The target is a response regulator from Sphingobium.

Target sequence: MPQVASVGKSTQILYADDEDDLRVVVTRLLARVPDFEVQDVNSGAALLARLADPACKPDVILLDVMMPGLDGLETARRVRRTDQQTPIIFFTANAELTEQWRASDGPILGTLKKPFDPDMLALDILRMLGRQLSSDPAAPFPE

Starting minibinder: QRRLSMLAGLDDDEKIRLIRYYAKQMEGRSPEELQRLMELIVKVARKLRGRRRRARSLERAYERRSSDDADAWEEFYKKVQEFIAAFERERRRQ

All structures and outcomes described here are computed predictions, and none comes from an experiment.

## Variant 1: L4Y, Y21M, Y22F

The starting binder is the first reference, the design to which edits are applied. Its L4 only grazes the target. In helix 1, its Y21 rests against target E19 and L22, while its Y22 touches target P115 and hydrogen-bonds to the backbone of target F116.

Predicted affinity falls sharply. Binder Y4 reaches target P140, F141 and P142, and M21 meets target D21 and L22. Binder F22 touches target P115 and P118 but lacks the hydroxyl needed for the hydrogen bond. That loss is a plausible cause, though the three edits cannot be separated.

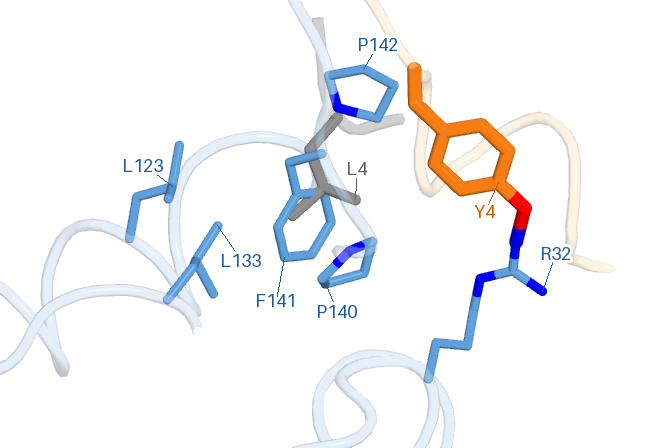
Binder edit L4Y, with the old side chain gray, the new one orange, and target R32, L123, L133 and P140 to P142 blue. These views use one predicted model apiece and draw its polar contacts as dashes; the text goes by what most predictions agree on, which may be fewer bonds.

## Variant 2: Y21W, E27P

Binder Y21 lies against target E19 and L22, whereas E27 sits in a binder loop with no lasting target contact.

This variant is a better predicted binder and becomes the reference, carrying both edits forward. Binder W21 keeps the old contacts and adds target K114 and P115, so the larger indole probably covers more surface. Binder P27 stays off the target but could contribute by stiffening its loop.

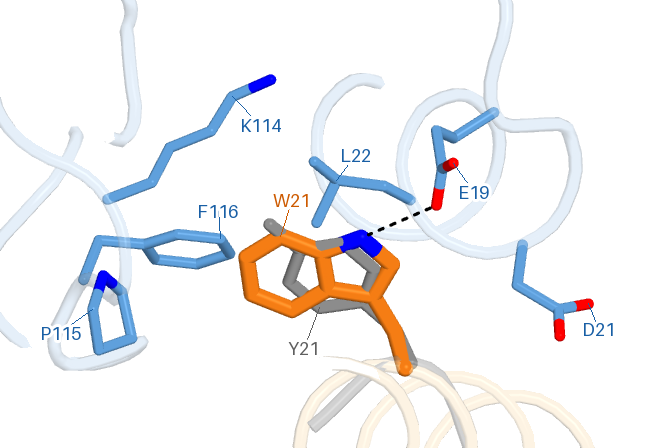
Binder edit Y21W among target E19, D21, L22, K114, P115 and F116.

## Variant 3: S57E, K79A

Binder S57, in helix 3, and K79, in helix 4, both lie away from the interface. The pair is predicted to be harmless but brings no gain, so the reference stays. Neither new residue reaches the target, which may explain why the shift in charge matters so little.

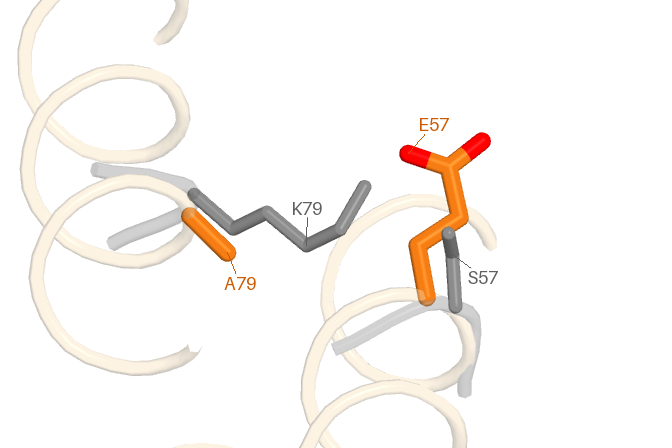
Binder edits S57E and K79A, with no target residue near enough to draw.

## Variant 4: P27E, L40Y

Binder P27 has no steady partner on the target, while L40, in helix 2, sits against target P115, F116 and D117.

The combination is computed to be unfavorable. Binder Y40 adds target P118, but binder L7 loses its backbone hydrogen bond to target D119. Either the bulkier ring or the removal of the loop proline could be responsible. Extra contact alone does not guarantee improvement.

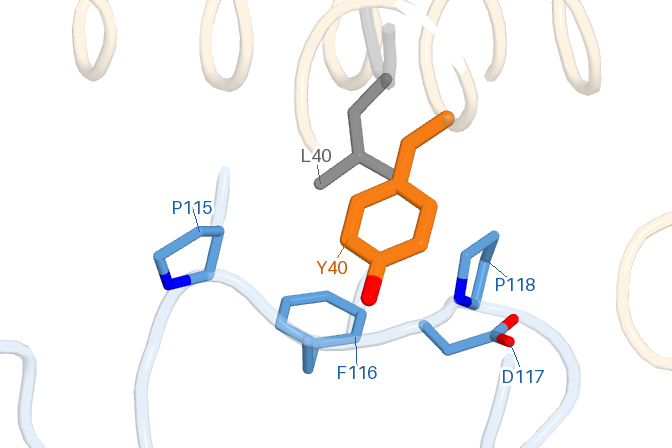
Binder edit L40Y beside target P115 to P118.

## Variant 5: L18M, Y22M, R29G

Binder L18 touches target V25 and P118, Y22 engages target P115 and the F116 backbone, and R29 brushes target A93.

These edits are predicted to be severely damaging. Binder M18 keeps its partners and adds target F116, but M22 and G29 make no stable contact. Suspicion again falls on removing Y22, since methionine supplies neither its ring nor its hydroxyl.

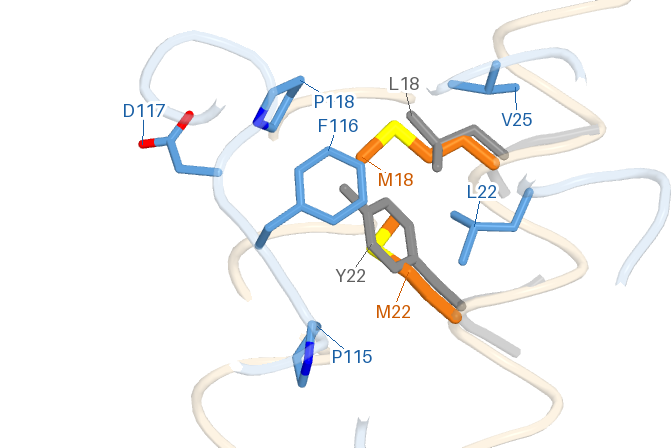
Binder edits L18M and Y22M near target L22, V25 and P115 to P118.

## Variant 6: R20K, L40M

Binder R20 forms a salt bridge from helix 1 to target D21, and binder L40 covers target P115 to D117.

Predicted affinity falls. Binder K20 hardly reaches target D21, and M40 retains only target D117. Lysine preserves the charge but is shorter than arginine and lacks its forked hydrogen-bonding group, which may cost the bridge. The reduced packing at position 40 could also matter.

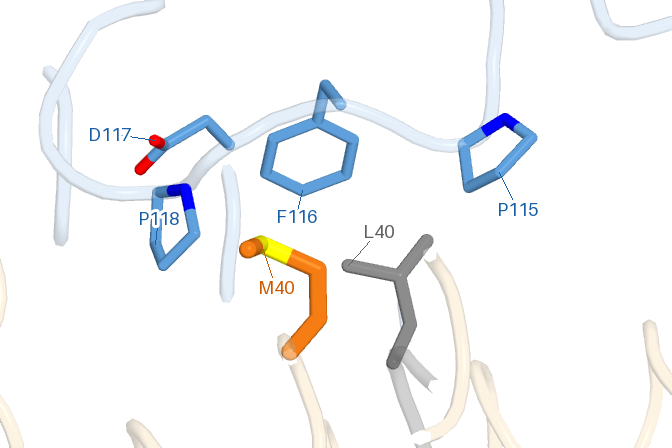
Binder edit L40M alongside target P115 to P118.

## Variant 7: R20K, L37W, L40Q

In the reference, R20 pairs with target D21, L37 leans from helix 2 onto target P115, and L40 spans target P115 to D117.

The result is a poorer predicted binder. Its W37 spreads over target A93, K114 and P115, but Q40 keeps only target P115, K20 disengages, and binder W21 loses target P115. Both variants containing R20K decline, which suggests that the salt bridge is useful, although both also alter position 40.

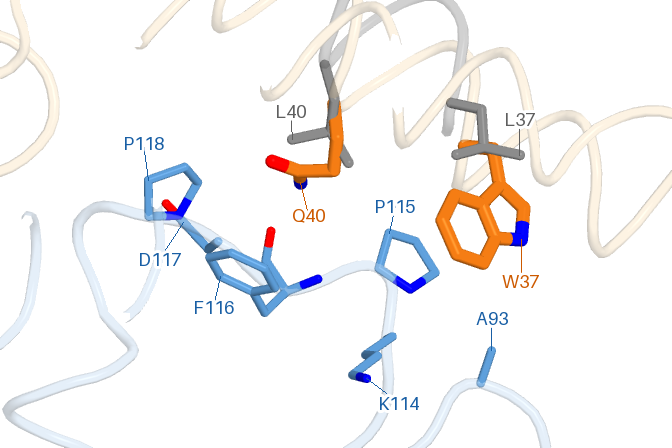
Binder edits L40Q and L37W with target A93 and K114 to P118.

## Variant 8: L18A, L40F, E90A

Binder L18 contacts target V25 and P118, L40 contacts target P115 to D117, and E90 lies outside the interface in helix 4.

The set is predicted to be tolerated, without displacing the reference. Binder A18 touches only target V25, while F40 adds target P118. Leucine is apparently dispensable at position 18, though a gain from one edit could mask a loss from another.

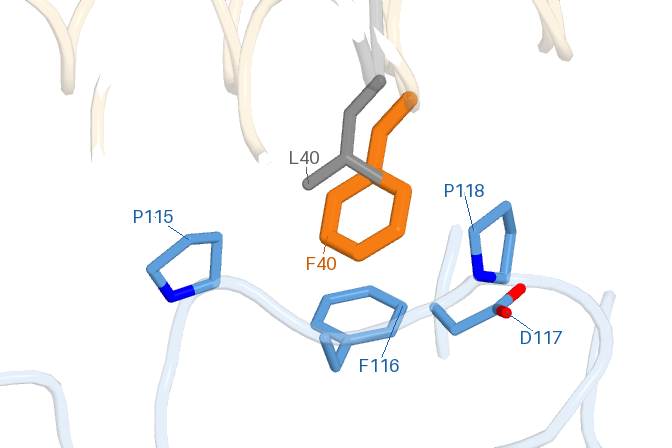
Binder edit L40F next to target P115 to P118.

## Variant 9: Y22W, K43N

Binder Y22 holds target P115 and the F116 backbone, while K43, in helix 2, forms salt bridges with target D117 and D119.

Together the edits are computed to be strongly unfavorable. Binder W22 touches target P118 instead and makes no hydrogen bond. Binder N43 loses both bridges, although binder R3 picks up the two aspartates. Tryptophan probably cannot place its donor where the tyrosine hydroxyl sits, and K43N may add to the cost.

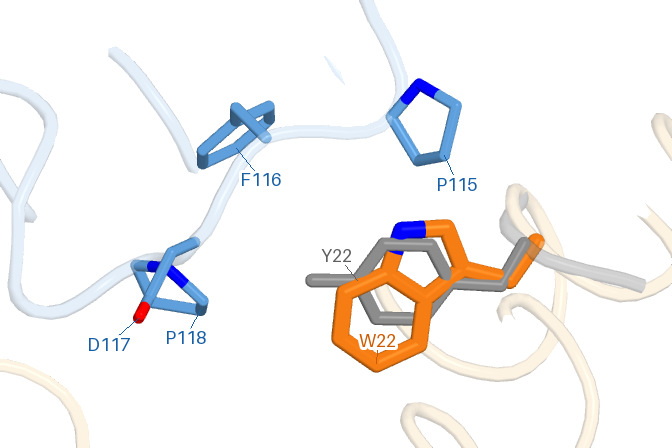
Binder edit Y22W facing target P115 to P118.

## Variant 10: L18Y, K24M

Binder L18 meets the nonpolar target residues V25 and P118, and K24, further along helix 1, makes a salt bridge with target E19.

Predicted affinity falls steeply. Yet binder Y18 keeps both contacts, adds target F116 and hydrogen-bonds to its backbone. Binder M24, being uncharged, merely skims target E19. The lost bridge, strain from fitting a large ring at position 18, or both may outweigh the new bond.

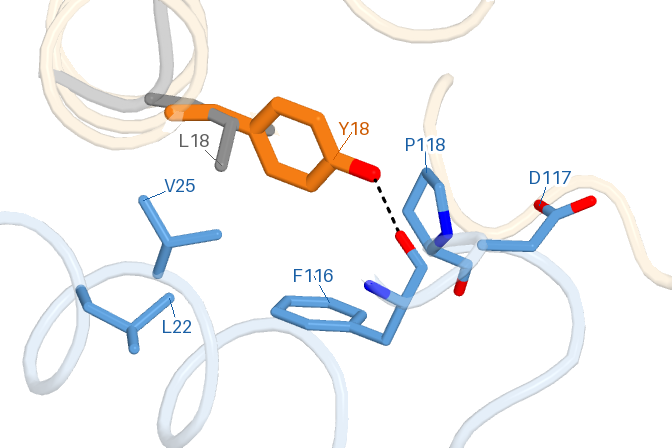
Binder edit L18Y amid target L22, V25 and F116 to P118.

## Variant 11: K43M, V44A

Binder K43 pairs with target D117 and D119, and its neighbor V44 lightly touches target P118.

Predicted affinity holds steady, and the reference is retained. Binder M43 settles against target P118, A44 makes no lasting contact, and binder R3 takes over both salt bridges, perhaps compensating. Since K43 can be spared here, Y22W becomes the likelier cause of the decline in variant 9.

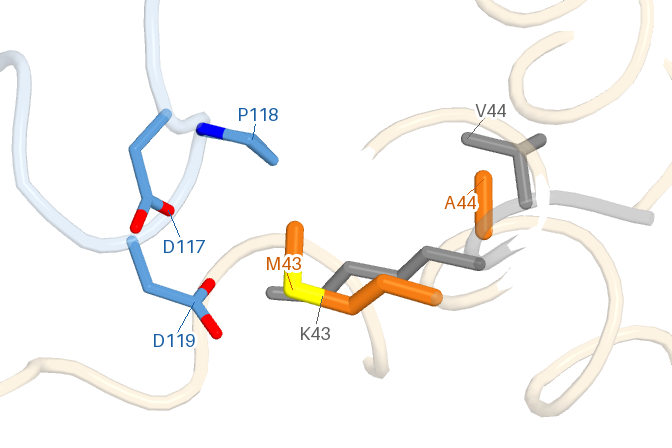
Binder edits K43M and V44A near target D117, P118 and D119.

## Variant 12: R29K, L48V

Both positions lie in binder loops, where R29 just reaches target A93 and L48 has no steady target partner. The edits are computed to be neutral and are not kept. Neither K29 nor V48 engages the target, so these conservative replacements seem to have little to disturb.

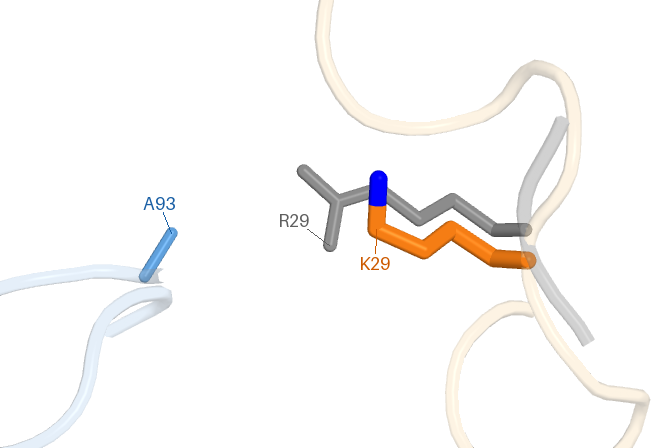
Binder edit R29K beside target A93.

## Variant 13: M6S, Y22F, R29V

Binder M6, in the N-terminal loop, lies against target R32 and V33 and makes a backbone hydrogen bond to target D119. Binder Y22 engages target P115 and F116, and R29 grazes target A93.

This is a far poorer predicted binder. Its S6 only brushes target L29 and D119, and V29 is off the target. Binder F22 keeps target P115 but loses the hydrogen bond. Both variants containing Y22F suffer badly, pointing to the hydroxyl, though lost packing at position 6 may contribute here.

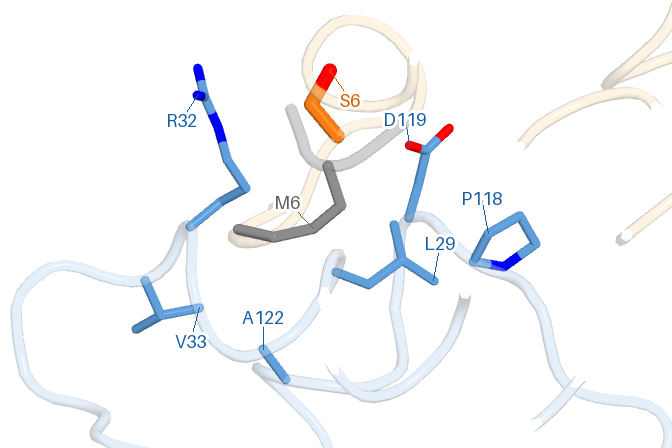
Binder edit M6S with target L29, R32, V33, P118, D119 and A122.

## Variant 14: L4P, R52A

In the reference, L4 touches target L123, while R52, in helix 3, is clear of the interface.

Predicted affinity is essentially unchanged, so the reference stands. Binder P4 has only glancing contact with target F141 and E143, while binder M6 gains target P118 and F141. The loop appears able to trade one set of contacts for another.

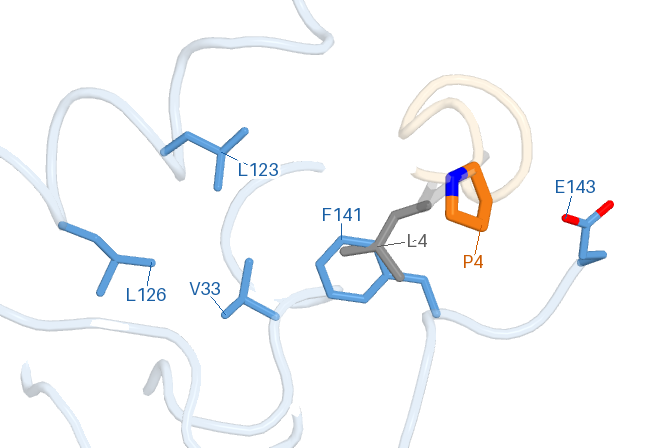
Binder edit L4P near target V33, L123, L126, F141 and E143.

## Variant 15: M6F, R36E, L40S

Binder M6 rests on target R32 and V33, R36 barely reaches target D117, and L40 covers target P115 to D117.

The trio is predicted to be tolerated, with no advantage to carry forward. Binder F6 keeps the backbone bond to target D119 and extends its packing to target D119, A122 and L123. Binder E36 and S40 lose touch with the target. Either L40 contributes little, or the phenylalanine offsets its loss.

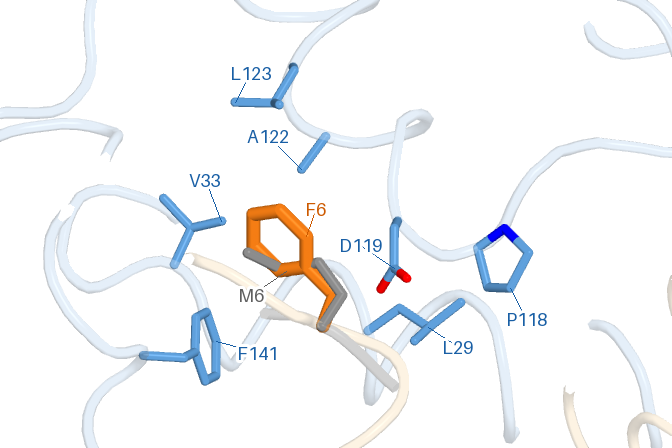
Binder edit M6F, with the old binder laid onto the new pose, near target L29, V33, D119, A122 and L123.

## Variant 16: L4E, L18I

Binder L4 contacts target L123, and binder L18 contacts target V25 and P118.

Predicted binding is about level, leaving the reference in place. Binder E4 forms a salt bridge with target R32, and I18 keeps target V25 while exchanging target P118 for F116. Isoleucine preserves the nonpolar character, and a bridge from a loop may barely repay the cost of displacing water.

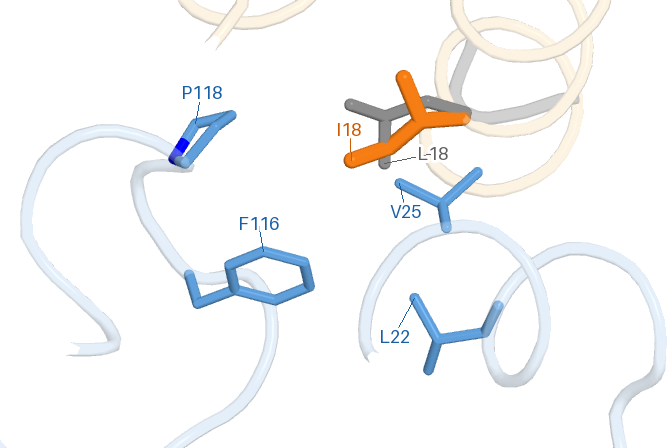
Binder edit L18I among target L22, V25, F116 and P118.

## Variant 17: A8D, L18A, R51F

Binder loop residues A8 and R51 make no steady target contact, while L18 touches target V25 and P118.

Predicted affinity rises, and all three edits pass into the new reference. Binder A18 retains only target V25, and D8 and F51 stay off the target. Elsewhere, binder M6 gains target P140 and binder L7 loses its bond to target D119. These contacts do not explain the gain, and L18A also appears in the neutral variant 8, so no single edit earns the credit.

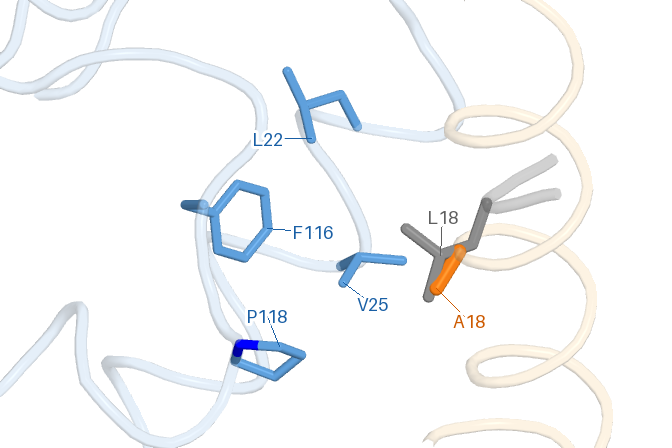
Binder edit L18A opposite target L22, V25, F116 and P118.

## Variant 18: E14A, Y22H

Binder E14, in helix 1, lies against target R28 and forms a salt bridge with it. Binder Y22 still touches target P115 and bonds to the F116 backbone.

The pair is predicted to be harmful. Binder A14 only grazes target V25 and R28, although binder D11 and D13 now pair with that arginine. Binder H22 scarcely meets target P115 and makes no hydrogen bond, probably because histidine is too short. Either edit may contribute to the loss.

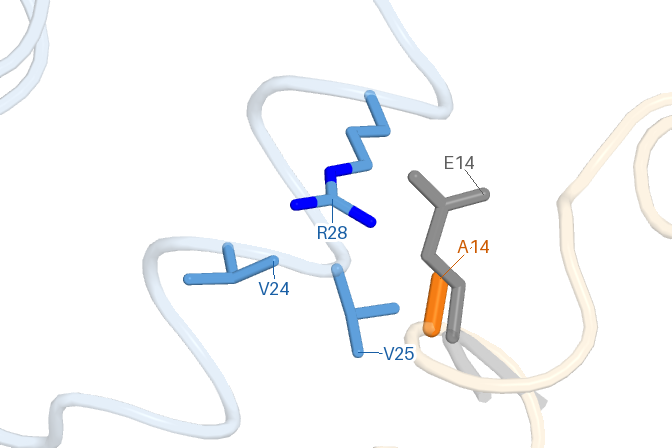
Binder edit E14A beside target V24, V25 and R28.

## The resulting design

Variant 17 is the best design overall and a far better predicted binder than the start. It carries A8D, L18A, Y21W, E27P and R51F.

Final sequence: QRRLSMLDGLDDDEKIRAIRWYAKQMPGRSPEELQRLMELIVKVARKLRGFRRRARSLERAYERRSSDDADAWEEFYKKVQEFIAAFERERRRQ

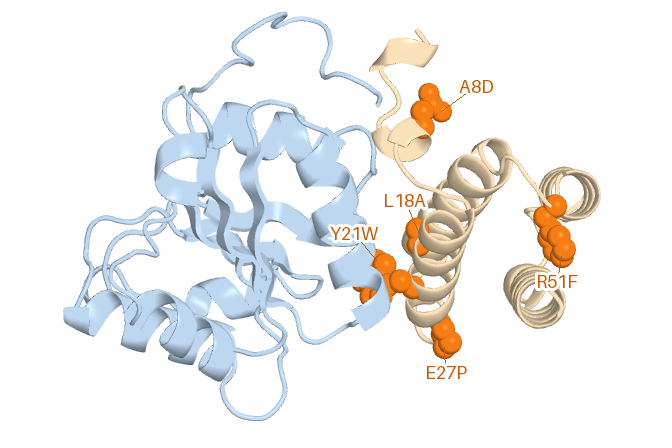
The final complex, with the target pale blue, the binder pale orange, and side chains that differ from the start as orange spheres.

## What this target wants from a binder

The predictions favor an interface built on binder helix 1, most consistently with tyrosine at position 22. Its ring meets target P115 while its hydroxyl can reach the F116 backbone. Every variant with phenylalanine, methionine, tryptophan or histidine there fares worse, although each includes other edits. The best design also has a broad tryptophan at binder position 21, spanning target E19, L22, K114 and P115. At binder position 18, alanine, leucine and isoleucine all suit target V25, whereas methionine and tyrosine appear only in much poorer predicted binders.

Around this core, the predictions favor complementary charges: binder R17 and R20 at target D21, binder K24 at target E19, and binder E14 at target R28. Variants that break these pairs decline, though R17 itself is never edited. The bridges from binder K43 to target D117 and D119 seem replaceable when another basic residue steps in.

Nonpolar side chains at binder positions 6, 7, 10, 37 and 40 complete the interface, with some latitude at 6 and 40. Overall, the predictions argue against removing the Y22 hydroxyl, shortening R20, or giving up a helix 1 salt bridge while adding bulk nearby.